# Tuning a nanobody against an AraC/XylS-type helix-turn-helix protein

A tyrosine stands out from one helix of this site, with charged residues nearby and a patch of methionine, isoleucine and leucine alongside. The target is an HTH araC/xylS-type domain-containing protein from a Bacteroidota bacterium, possibly just one domain of it. All structures and binding effects here are computed, not measured.

Target: MKPSKHEHDLVLKAIIEHYTSTQFTAQRLAEIIGITEKRLNDICHTHFGKTPARLIQNYRIQRALEYHAEMGEENFNCILVGFDNHRRYVTALKKYRSTLKQ

Starting nanobody: QVQLQESGGGLVQPGGSLRLSCAASGSISSFNIMGWYRQAPGKQRELVAAIHSDGSTSYADSVKGRFTISRDNAKNTVYLQMNSLKPEDTAVYYCTALDNSTRTLYWGQGTQVTVSS

Numbering runs sequentially along each chain, not by an antibody scheme. The starting nanobody, our first lead, reaches target Y67 and M71 with CDR3, the target's T20 loop with CDR1 and CDR2, and target N75 and I79 with its framework.

## 1. S58R and R103H

S58R in CDR2 and R103H in CDR3 are together predicted to be harmful. In the current lead, S58 rests on target I79, while R103 lies against target E66, Y67 and E70 and forms a salt bridge with E66. The variant has no reliable pose, so neither mutation can be singled out.

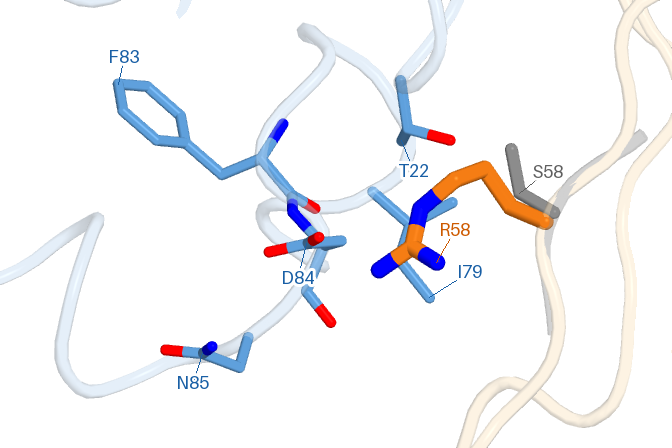
S58R laid onto the earlier pose near target I79 and D84, with the old side chain gray, the new one orange and target residues blue. These views use one predicted model apiece and draw its polar contacts as dashes; a bond that most other predictions lack is treated as absent in the text.

## 2. R103L

R103L is predicted to be harmless, but is not kept. Leucine still touches target E66 and Y67, giving up the salt bridge and the E70 contact. The positive charge appears dispensable.

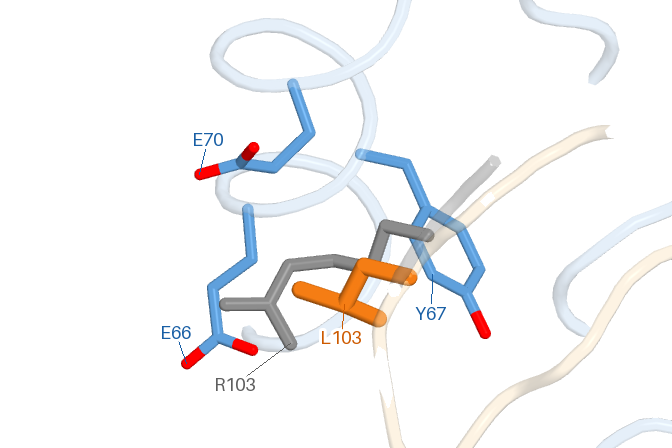
R103L beside target E66, Y67 and E70.

## 3. R103E

With R103E, the modelled interaction gets weaker, and no convincing pose emerges. A carboxylate replaces the arginine beside target E66 and E70, so repulsion is the likely cause.

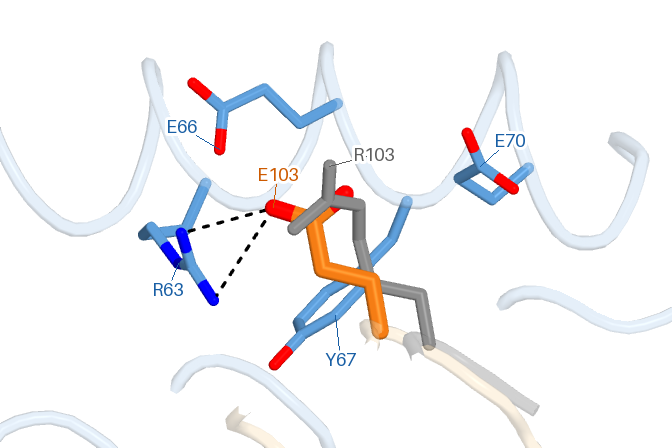
R103E with target R63, E66, Y67 and E70.

## 4. S58L

S58L leaves predicted binding about level, and the lead stands. Leucine keeps serine's contact with target I79 and reaches target D84, but binder H52 loses its hydrogen bond to the target T20 backbone. The two effects may cancel.

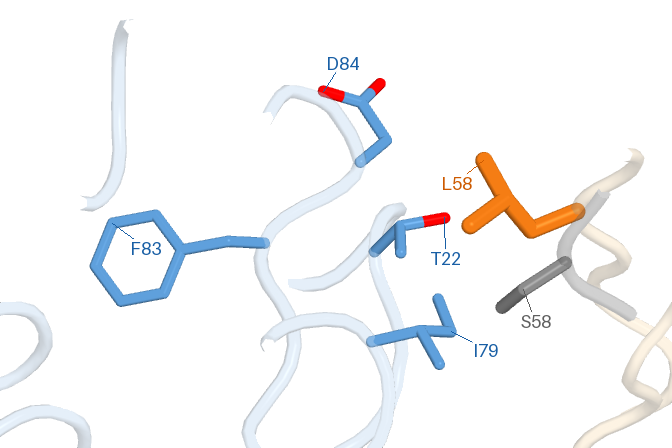
S58L near target T22, I79 and D84.

## 5. S58I

S58I is computed to be neutral and is set aside. Isoleucine also extends from target I79 to D84. Binder H52 gains a hydrogen bond to the target S21 backbone, while binder R103 leaves target E70. Extra hydrocarbon at 58 seems to buy little.

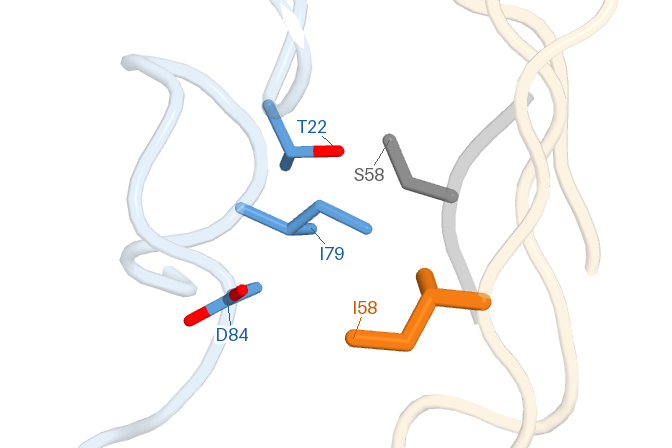
S58I beside target T22, I79 and D84.

## 6. L105G

The CDR3 mutation L105G is computed to be unfavorable. Leucine lies against target M71, and the glycine variant cannot be placed with confidence. Removing the side chain probably uncovers the methionine and loosens the loop.

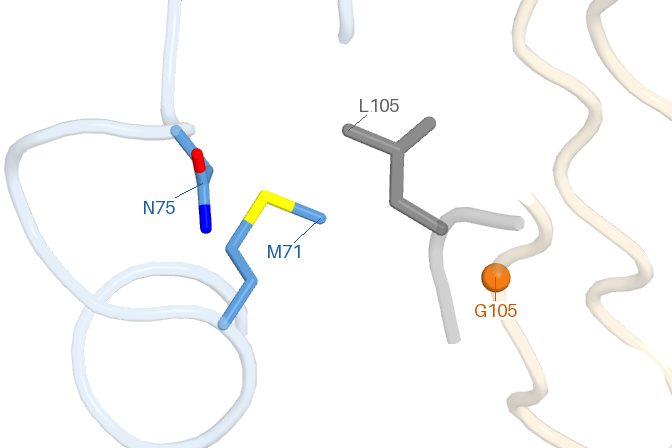
L105G laid onto the earlier pose by target M71 and N75.

## 7. Y59T and R103H

Y59T in CDR2, paired with R103H, is predicted to be harmless, leaving the lead unchanged. Binder position 59 has no lasting target contact either way. H103 retains only target Y67 of arginine's partners, and binder N100 gains a hydrogen bond to the target I16 backbone. Since histidine is tolerated here, S58R becomes the likelier culprit in variant 1.

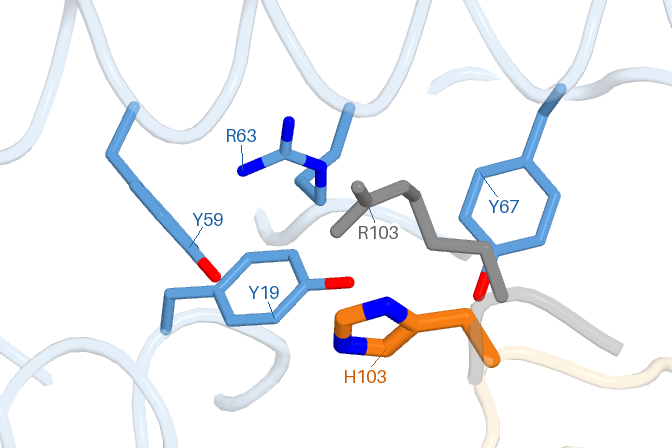
R103H, with the old binder laid onto the new pose, near target R63 and Y67.

## 8. H52L

The H52L variant, altered in CDR2, is predicted to bind more weakly. Histidine sits against target T20 and S21 and hydrogen-bonds to the T20 backbone. A leucine side chain cannot make that bond, which may be why no dependable pose is found.

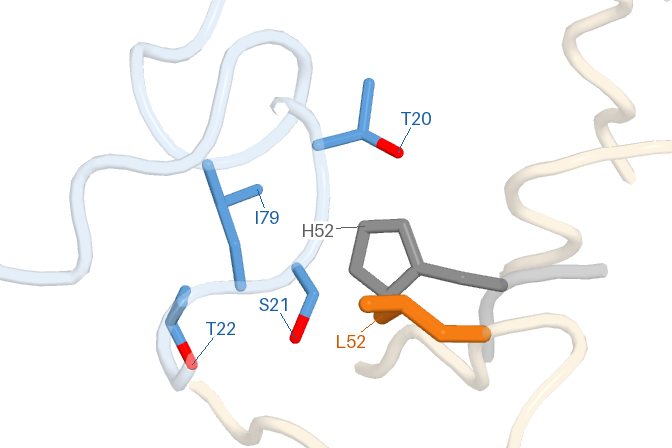
H52L near target T20, S21, T22 and I79.

## 9. H52Y and T57E

The modelled interaction gets weaker with H52Y and T57E, both in CDR2, and the pose is uncertain. Tyrosine may be too long for histidine's place against target T20 and S21. But T57, which only grazes target T22, acquires a charge at the same time, so the cause is unresolved.

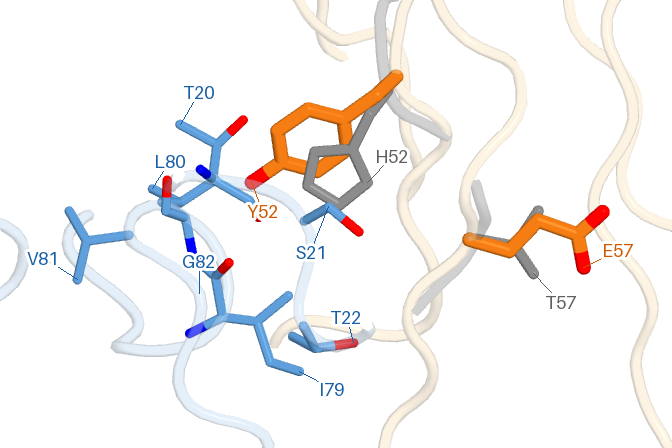
H52Y and T57E laid onto the earlier pose near target T20, S21, T22 and L80.

## 10. N32D and L105F

N32D in CDR1 and L105F are together computed to be favorable, and become the current lead. N32 has no steady partner, whereas D32 hydrogen-bonds to target T20. F105 extends leucine's contact with target M71 to L80. Binder N100 trades its bond to target Y67 for the I16 backbone, binder R45 loses its bond to target N75, and binder R103 leaves Y67. Either mutation could account for the gain.

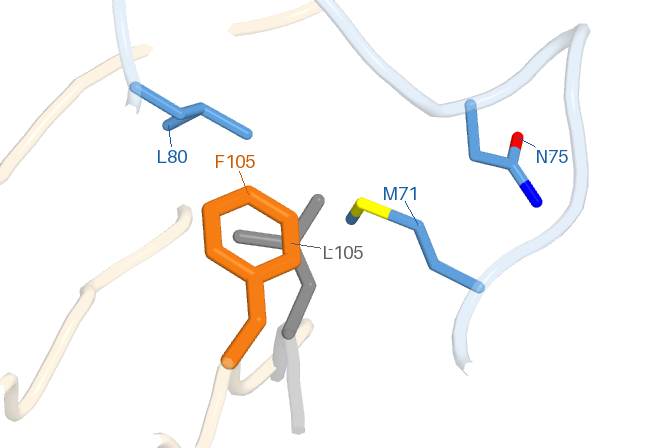
L105F among target M71, N75 and L80.

## 11. S58N

With S58N the nanobody is predicted to bind more tightly, and the mutation is carried forward. Asparagine touches target I79 just as serine does, so the contacts do not explain the improvement.

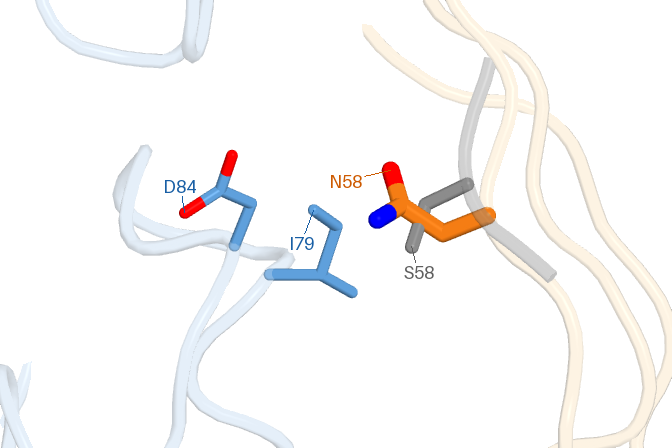
S58N beside target I79 and D84.

## 12. M34V and F105L

The modelled interaction gets stronger with M34V in CDR1 and the reversion F105L, and both are kept. Neither residue at 34 holds a target contact, and L105 retains target M71 while releasing L80. Binder N58 now hydrogen-bonds to target T22, binder N100 returns from target I16 to Y67, and binder R103 touches target E70. Binder D32 loses its bond to target T20.

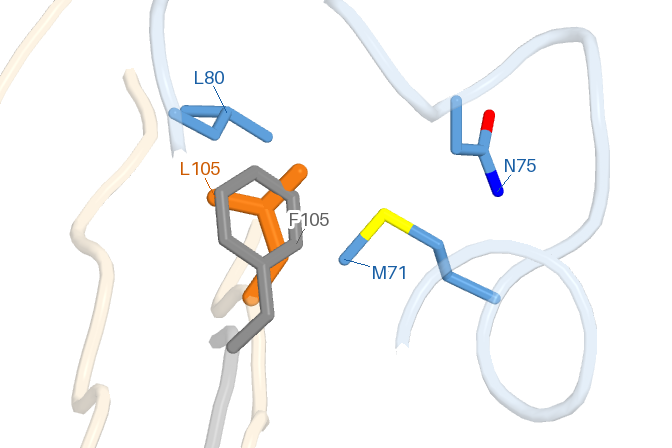
F105L with target M71, N75 and L80.

## 13. L105F

On its own, L105F is predicted to be very harmful. The ring again adds target L80 to M71, but binder S56, N58 and R103 lose contacts with target Q23, T22 and Y67, respectively. The bulkier side chain may seat the nanobody less well. This suggests that N32D carried variant 10 and the returning leucine helped variant 12, although the backgrounds differ.

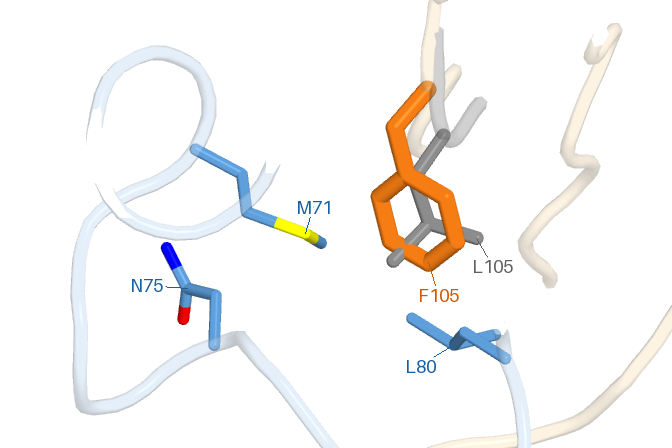
L105F next to target M71, N75 and L80.

## 14. D54Q

D54Q in CDR2 is predicted to be helpful and gives the new lead. Aspartate hydrogen-bonds to target S21, whereas glutamine merely brushes target I16 and E17, and the pose shifts. Binder D32 now forms a salt bridge with target R63, and both touches and hydrogen-bonds to target Y67. Binder I33 leaves target L80, and binder H52 loses bonds to target T20 and S21. The benefit probably comes from this reseating, perhaps eased by removing a negative charge near E17.

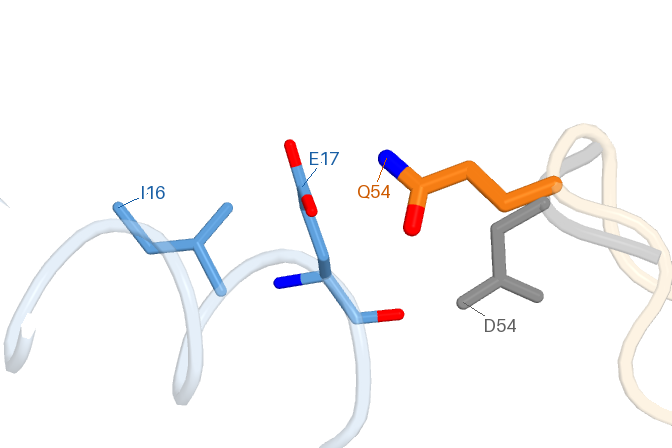
D54Q, with the old binder laid onto the new pose, near target I16 and E17.

## 15. H52N and N58S

With H52N and N58S, the design is predicted to bind far more weakly. In the current lead, H52 lies against target T20 and L80 and bonds to the L80 backbone, while N58 bonds to the backbones of target T20 and I79. N52 keeps just a T20 backbone bond, and S58 only touches I79. Binder I33 regains target L80, but that apparently cannot make up for the combined losses.

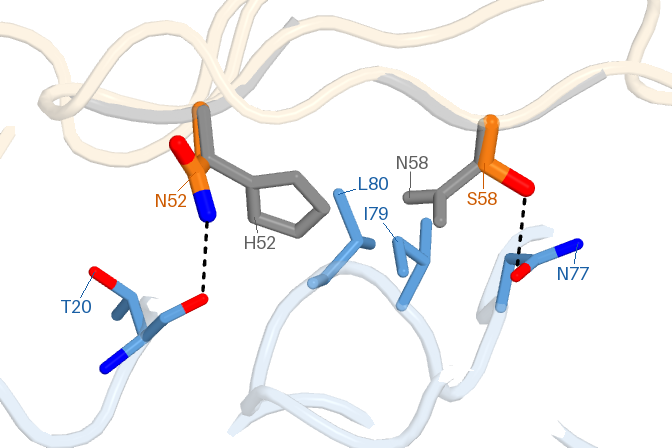
N58S and H52N, with the old binder laid onto the new pose, near target T20, I79 and L80.

## 16. N58M and L98F

N58M, combined with L98F in CDR3, is computed to be strongly unfavorable. Methionine touches target I79 and D84 but forfeits asparagine's backbone bonds. F98 keeps leucine's contact with target Y67 and adds L80. The pose shifts: binder D32 abandons target R63 and Y67 for T20, binder H52 bonds to the T20 backbone, and binder I33 meets L80. The lost polar anchors probably outweigh the added packing, though neither mutation is isolated.

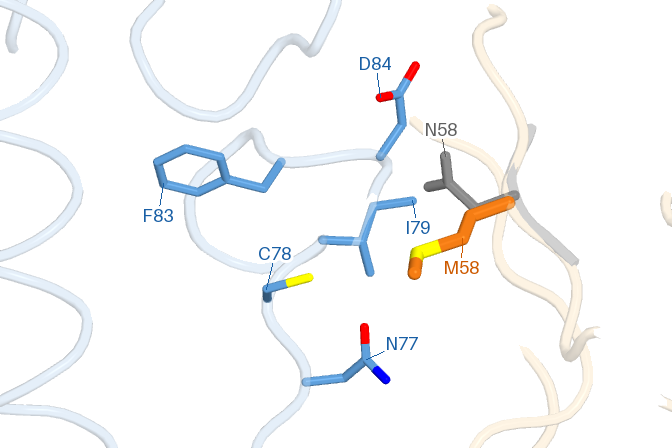
N58M, with the old binder laid onto the new pose, near target I79 and D84.

## What this target wants

The best design is variant 14, carrying N32D, M34V, D54Q and S58N. Its modelled interface is confident, and it is predicted to bind far more tightly than the starting nanobody.

Final nanobody: QVQLQESGGGLVQPGGSLRLSCAASGSISSFDIVGWYRQAPGKQRELVAAIHSQGSTNYADSVKGRFTISRDNAKNTVYLQMNSLKPEDTAVYYCTALDNSTRTLYWGQGTQVTVSS

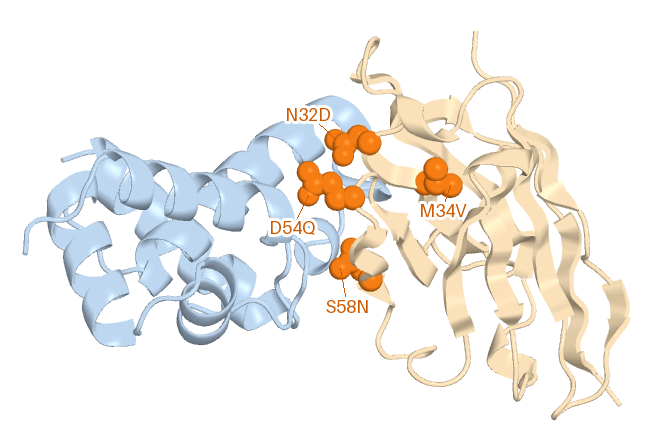
The final complex, with the target pale blue, the binder pale orange and side chains that differ from the start as orange spheres.

The predictions favor well-placed polar groups around a modest hydrophobic contact. Binder D32 offers a carboxylate to target R63 and Y67, with binder I33 and L98 against the tyrosine ring. Histidine at 52 and asparagine at 58 engage the target backbone at T20, I79 and L80, and glutamine is preferred to aspartate at 54. Leucine at 105 covers target M71. In the framework, which no variant tests, Y37, R45 and W107 surround target N75, and L47 meets target N77, I79 and L80.

Binder position 103, beside the target's glutamates, tolerates arginine, leucine or histidine in the starting background, but not glutamate. The predictions also argue against replacing H52, against glycine or phenylalanine at 105, and probably against arginine at 58, where larger hydrophobic side chains show no benefit.